# Binding the tryptophan-bearing strand of APC10

A tryptophan on a β-strand marks this site on anaphase-promoting complex subunit 10 (APC10), with valines, an aspartate and an arginine nearby. A 65-residue minibinder lays its third strand alongside it. All structures and binding effects here come from computation and would have to be checked by experiment.

Target: MQQDEDEGERREIGKLAVWSVSSAKPGNGVDLLRDASLETYWQSDGAQPHLVNIQFQKKVRLQLLAIYVDFKLDESYTPNKISVRTGNSFYDLREIKMVELAEPVGWVKVSLCPTDSKEYLRAFLVQLAVLSNHQNGRDTHIRQIKIYGPRQNAVIGHPFCFNTIDFSMRSSVR

Starting binder: MLTREEKEELERLIRLLKERFGYDVTLEGDKAKATSKDGKEMIAYDSETFRNFLDEVRAMYRFAQ

Folding the sequences together gives this model.
Amino acid sequence: MQQDEDEGERREIGKLAVWSVSSAKPGNGVDLLRDASLETYWQSDGAQPHLVNIQFQKKVRLQLLAIYVDFKLDESYTPNKISVRTGNSFYDLREIKMVELAEPVGWVKVSLCPTDSKEYLRAFLVQLAVLSNHQNGRDTHIRQIKIYGPRQNAVIGHPFCFNTIDFSMRSSVR
Amino acid sequence: MLTREEKEELERLIRLLKERFGYDVTLEGDKAKATSKDGKEMIAYDSETFRNFLDEVRAMYRFAQ
Repeated sequence: MQQDEDEGERREIGKLAVWSVSSAKPGNGVDLLRDASLETYWQSDGAQPHLVNIQFQKKVRLQLLAIYVDFKLDESYTPNKISVRTGNSFYDLREIKMVELAEPVGWVKVSLCPTDSKEYLRAFLVQLAVLSNHQNGRDTHIRQIKIYGPRQNAVIGHPFCFNTIDFSMRSSVR
Repeated sequence: MLTREEKEELERLIRLLKERFGYDVTLEGDKAKATSKDGKEMIAYDSETFRNFLDEVRAMYRFAQ
């Protein structure tokens, strides 16, 4: 039963993917990104940018990426600039969002809907890149990640992607 | 569910990954986790996703070509 993973007209699809990270500190590995705990975290152990890759067996329709971060607890390990990329493989990834985070606490929700299209973005691969942290920190913490697409019967009512999600953060792309 | 042929291929790939590339693969129920010596990690949550995991690992290590 995946009641808490689905939100209304969207479906959490992360279990359909292979998840990988560019580095991890022993004991704070990739598995902690989806263990349903806000008290644990993945910690990188390598060079920036720190990468989380979400790769699906088939093309999926993408709607929302949600990450849980907590500046009050993680301080210099807290991301402050992230890039979200999509593609069919690692070789054709394209950035769809660049987001700056100002001392975030809680769920950061990033819309994956194209700004100038009503159709869902479809991809095999989603990459989250942590480009930098608050306070010039090197390694990063992320406590949970969820990724959503539309329900299979999303045609009922609204076949189009809703492209504006305004969280407590500001999307900043230069 | 993996077929018998897929299971045999899995065992060969796990040996190859460990012996040639230094990846340790652990299986826990339907989940598979792989860790490299340089700290890269991957995880898959069911058998169909696990097959995709194998195909991606194979693609990453094109040394078999």

Each mutant is made from, and compared with, the working design, meaning the best binder so far. Residues belong to the binder unless called the target's.

## The third strand and its neighbours

Glu41 hydrogen-bonds to the backbone of target Val21 and Val30, while Asn52 rests against target Gln57. Does p.Glu41Val + p.Asn52Ser tend to improve or spoil predicted binding?

Result: It seems to do neither, and is not kept. The binder sits differently, with Val41 grazing the target's strand and Ser52 grazing target Gln57. The altered pose may offset the lost bonds.

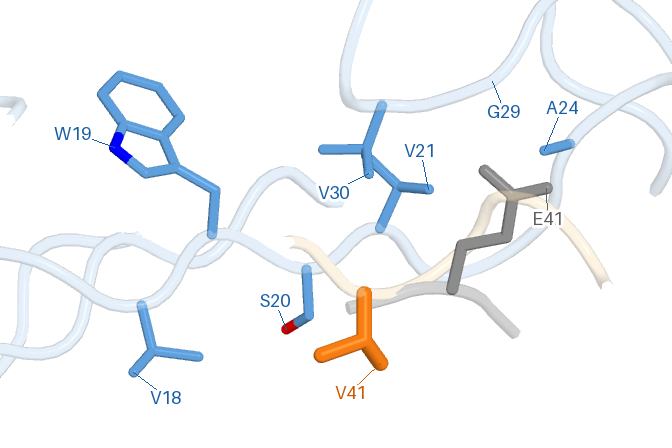
Substitution p.Glu41Val, with the old side chain gray, the new one orange, and target residues including Trp19, Val21 and Val30 blue. These views use one predicted model apiece and draw its polar contacts as dashes; only those that persist from model to model count as bonds in the text.

Loop residue Asp46 only brushes target Lys15. True or false: p.Asp46Glu would cost the binder some predicted binding?

Result: True, modelled binding is lost. No reliable pose emerges, and so faint a contact does not explain the cost of a longer acid.

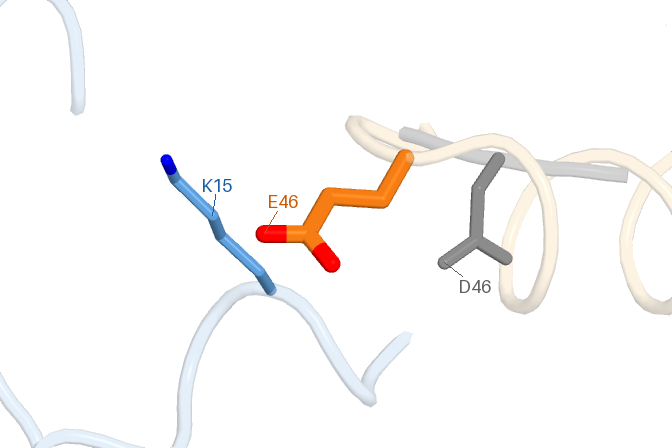
Substitution p.Asp46Glu beside target Lys15.

Lys33, on the second strand, forms a salt bridge with target Asp31, while Gly39 and Glu41 pair with the target's backbone at Ala24 and Val21. How does p.Lys33Phe + p.Gly39Asp + p.Glu41Lys look for binding?

Result: Very poor; predicted binding deteriorates sharply, and the binder's placement is uncertain. Losing the salt bridge or glycine's flexibility could contribute, but no substitution is isolated.

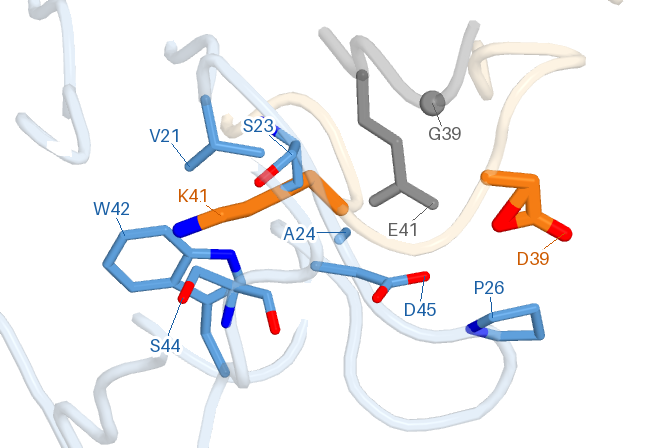
Substitutions p.Gly39Asp + p.Glu41Lys, laid onto the working design's pose near target Val21 and Ala24.

Met42 lies against target Ser20, and loop residue Arg51 has no lasting target contact. Is p.Met42Pro + p.Arg51Glu expected to improve or spoil binding?

Result: It is expected to spoil it badly, leaving no dependable pose. Proline lacks an amide hydrogen and may distort the third strand, although the charge reversal could also matter.

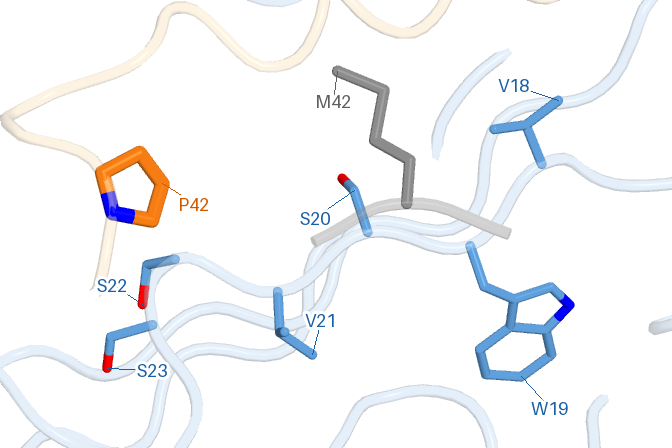
Substitution p.Met42Pro, overlaid on the working design's pose along target Val18 to Ser23.

Besides its hydrogen bonds, Glu41 nestles against target Ala24 and Val30; loop residue Thr49 touches target Ala17 and Val18. True or false: p.Glu41Tyr + p.Thr49Gln would weaken predicted binding?

Result: True, computed binding falls, and the pose is unresolved. Either larger side chain might crowd the interface.

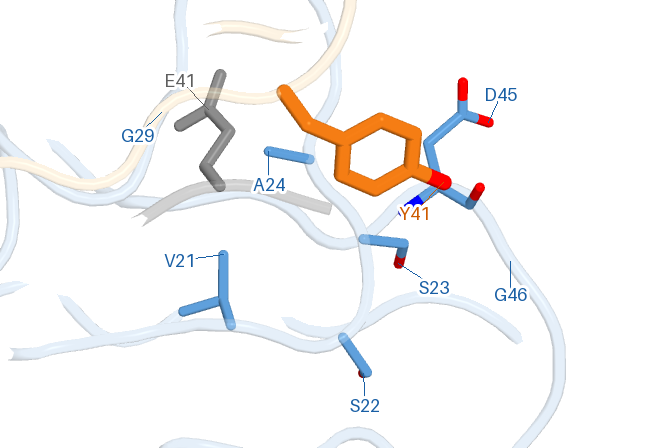
Substitution p.Glu41Tyr, placed on the working design's pose near target Val21, Ala24 and Gly29.

## The loop after the third strand

Thr49 still sits against target Ala17 and Val18. How does p.Thr49Pro look for binding?

Result: Very promising: predicted binding improves greatly, and this becomes the working design. Pro49 itself holds no steady target contact. The pose shifts, bringing Phe63 of the second helix onto target Val18 and Gln55, while Asn52 leaves target Gln57. Proline restricts the backbone and may set the loop so that the helix fits better.

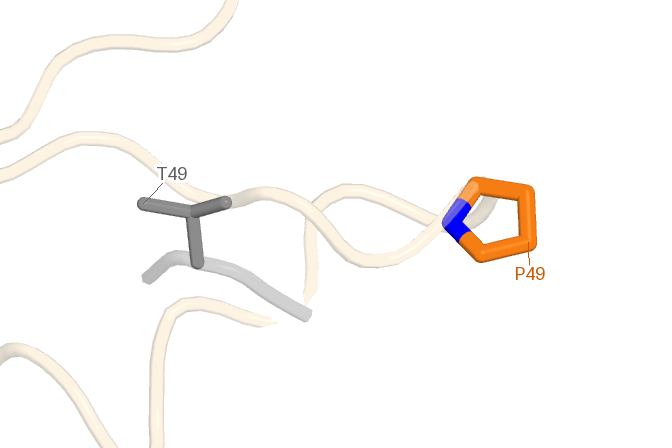
Substitution p.Thr49Pro, with the earlier binder laid onto the mutant's pose.

## Facing target Trp19, Asp31 and Arg34

Ile43 shares a backbone hydrogen bond with target Trp19 and touches that residue plus target Val30 and Asp31. Does p.Ile43Val tend to improve or spoil modelled binding?

Result: It tends to improve modelled binding, and is carried forward. Val43 keeps those contacts, and Lys31 gains a salt bridge with target Asp31. Valine, still β-branched but smaller, may allow that adjustment.

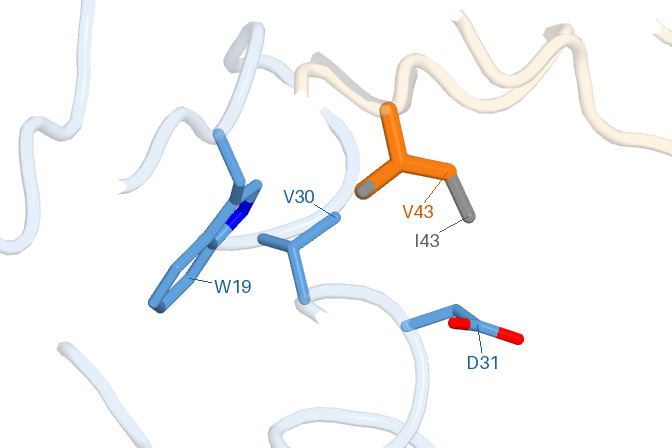
Substitution p.Ile43Val among target Trp19, Val30 and Asp31.

Further along the strand, Tyr45 leans on target Arg34. True or false: p.Tyr45Glu would cost the binder predicted binding?

Result: True, and the predicted loss is large, with no trustworthy pose. An opposite charge apparently cannot replace a broad ring against the arginine.

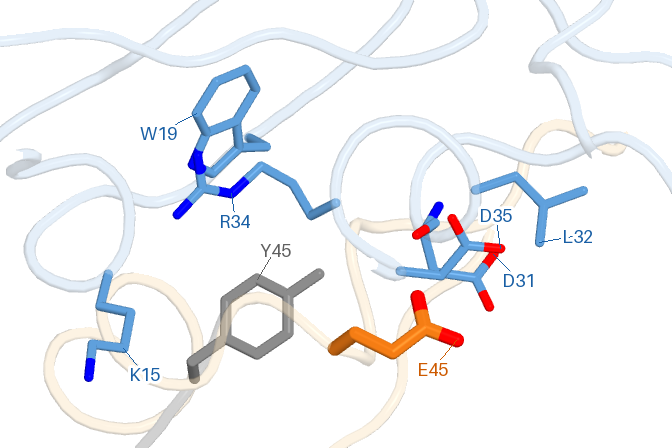
Substitution p.Tyr45Glu, laid onto the working design's pose near target Lys15, Trp19 and Arg34.

Histidine would put a different ring where Tyr45 meets target Arg34. How does p.Tyr45His look for binding?

Result: Very poor; computed binding drops steeply, and the placement is uncertain. This ring may be too small or too polar.

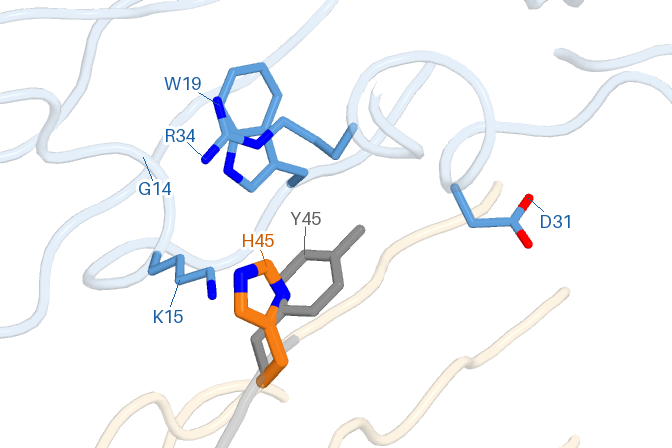
Substitution p.Tyr45His near target Lys15, Trp19 and Arg34.

Lys33 pairs with the charge of target Asp31, and Val43 fits against target Trp19, Val30 and Asp31. Is p.Lys33Arg + p.Val43Ala predicted to improve or spoil binding?

Result: It is predicted to spoil it severely, with no clear pose. Alanine may leave a gap and favors strands less, though arginine's different shape could share the blame.

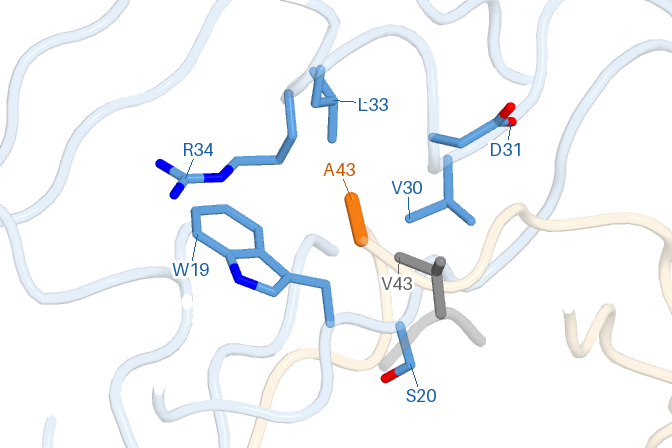
Substitution p.Val43Ala, overlaid on the working design's pose beside target Trp19, Val30 and Asp31.

## The second helix and the sheet

Phe63, near the helix's end, rests on target Gln55. True or false: p.Phe63Gln would reduce predicted binding?

Result: True, much of the modelled binding is lost. Gln63 finds no stable target contact, and Val43 no longer presses against target Trp19. The ring probably helps seat the whole binder.

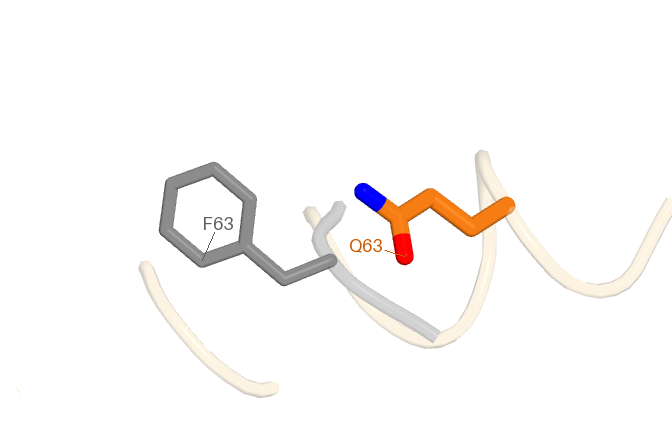
Substitution p.Phe63Gln, with the earlier binder laid onto the mutant's pose.

Glu41 bonds to the backbone of target Val21 and Val30 but lies near the like charge of target Asp31. How does p.Glu41Tyr alone look for binding?

Result: Very poor; predicted binding deteriorates greatly, and no pose is reliable. Glutamate's fit and hydrogen bonding may outweigh the repulsion. The smaller valine is tolerated in the earlier double mutant, though in another pose.

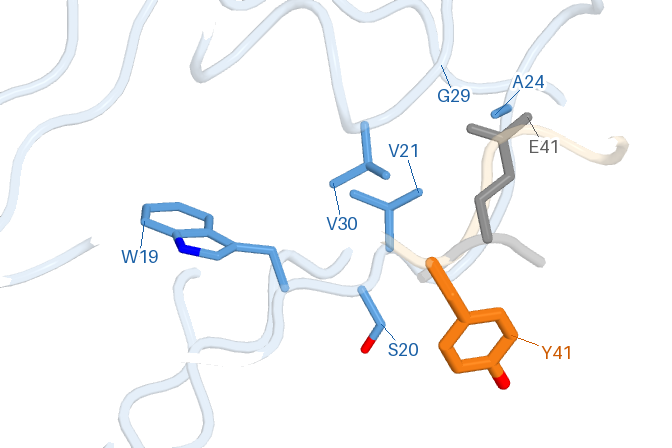
Substitution p.Glu41Tyr near target Val21, Ala24 and Val30.

Thr35, on the second strand, has no persistent target contact, while Val43 meets target Trp19, Val30 and Asp31. Does p.Thr35Ser + p.Val43Ile tend to improve or spoil computed binding?

Result: It tends to improve computed binding, and both substitutions are kept. Ile43 preserves the local contacts, while the Lys31 salt bridge disappears. Only Ser35 separates this design from the p.Thr49Pro mutant, so serine appears helpful, but it has no steady target contact to explain why.

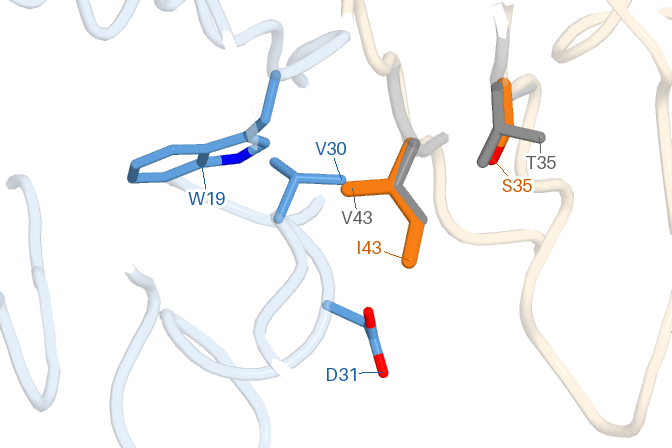
Substitutions p.Thr35Ser + p.Val43Ile with target Trp19, Val30 and Asp31.

In this working design, Tyr45 still lies against target Arg34. True or false: p.Tyr45Glu would cost predicted binding here?

Result: True, the predicted loss is again large. Glu45 forms a salt bridge with target Arg34 and touches target Lys15, and some contacts appear elsewhere, but Ala44, Ala59 and Phe63 lose target Val18, Gln57 and Ser20, respectively. The charge pair seems a poor trade for the ring.

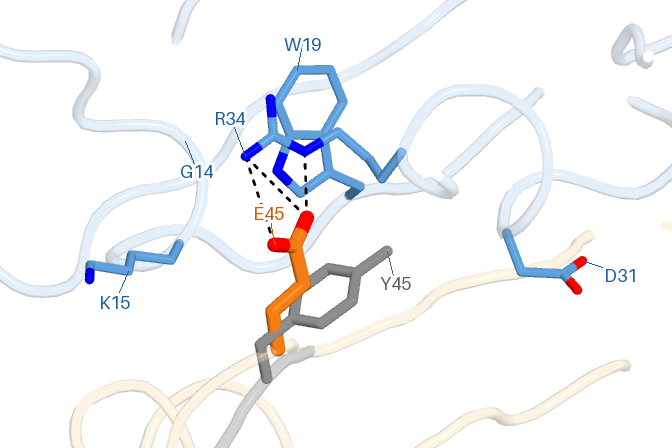
Substitution p.Tyr45Glu beside target Lys15, Trp19 and Arg34.

## The helix end and the loops

On the second helix, Met60 skims target Val18 and Arg62 skims target Gln57. How does p.Met60Val + p.Arg62Lys look for binding?

Result: Very poor; modelled binding falls sharply, leaving the pose in doubt. Such light contacts explain little, though valine suits helices poorly and lysine offers fewer hydrogen bonds than arginine.

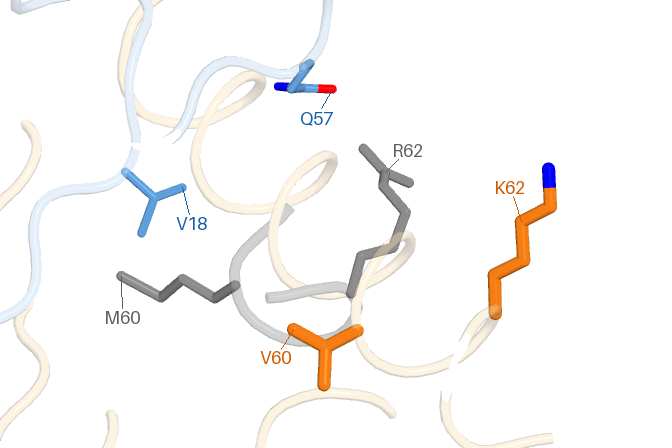
Substitutions p.Met60Val + p.Arg62Lys, laid onto the working design's pose near target Val18 and Gln57.

Loop residues Thr3 and Asp46 and helix residue Ala64 all lack steady target contacts. Is p.Thr3Ser + p.Asp46Phe + p.Ala64Leu expected to improve or spoil binding?

Result: It is expected to improve it, and all three are kept. None engages the target steadily, but Ser47 now hydrogen-bonds to the backbone of target Lys15 and Pro49 meets target Leu16. Met42, Ile43 and Ala59 give up packing against target Val18, Trp19 and Gln57, respectively. The loop may settle better, though no single substitution can take the credit.

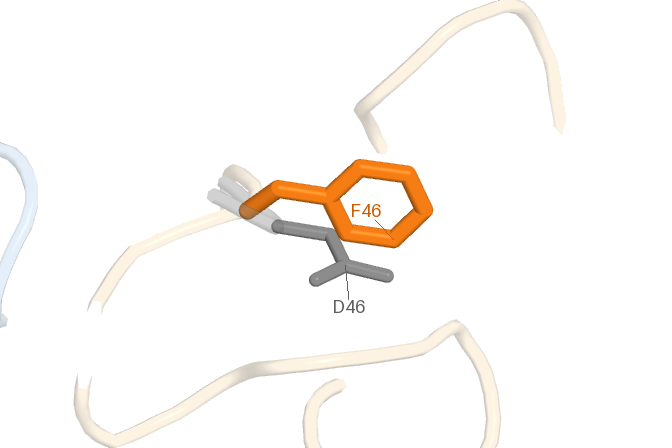
Substitution p.Asp46Phe, with no target residue close enough to draw.

## The whole interface

That last mutant is the best overall, with far better predicted binding than the start. It carries p.Thr3Ser + p.Thr35Ser + p.Asp46Phe + p.Thr49Pro + p.Ala64Leu.

Final binder: MLSREEKEELERLIRLLKERFGYDVTLEGDKAKASSKDGKEMIAYFSEPFRNFLDEVRAMYRFLQ

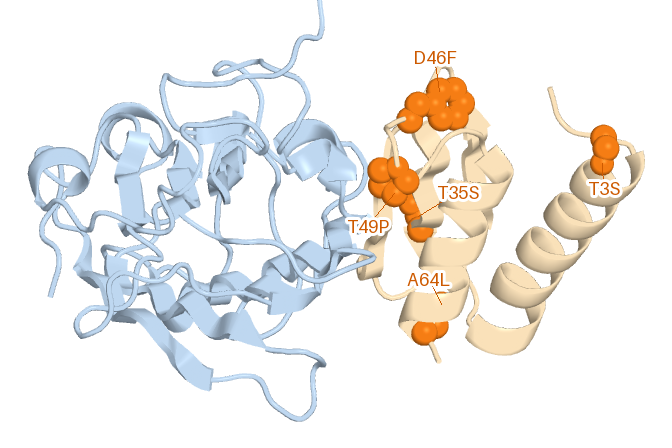
The final complex, with the target pale blue, the binder pale orange and side chains that differ from the start as orange spheres.

The predictions favor a strand whose Gly39, Glu41 and residue 43 pair with the backbone of target Ala24, Val21 and Trp19. They favor isoleucine or valine at 43, Lys33 opposite target Asp31, and tyrosine at 45 against target Arg34. Beyond the strand, they favor proline at 49, serine at 35, and Phe63 on target Val18 and Gln55. Phe50 covers target Leu16 to Val18, while Ser47 and Arg62 add hydrogen bonds.

They argue against tyrosine at 41, glutamate or histidine at 45, glutamate at 46 and glutamine at 63. Proline at 42, alanine at 43 and valine at 60 also look risky, although each appears only alongside another substitution.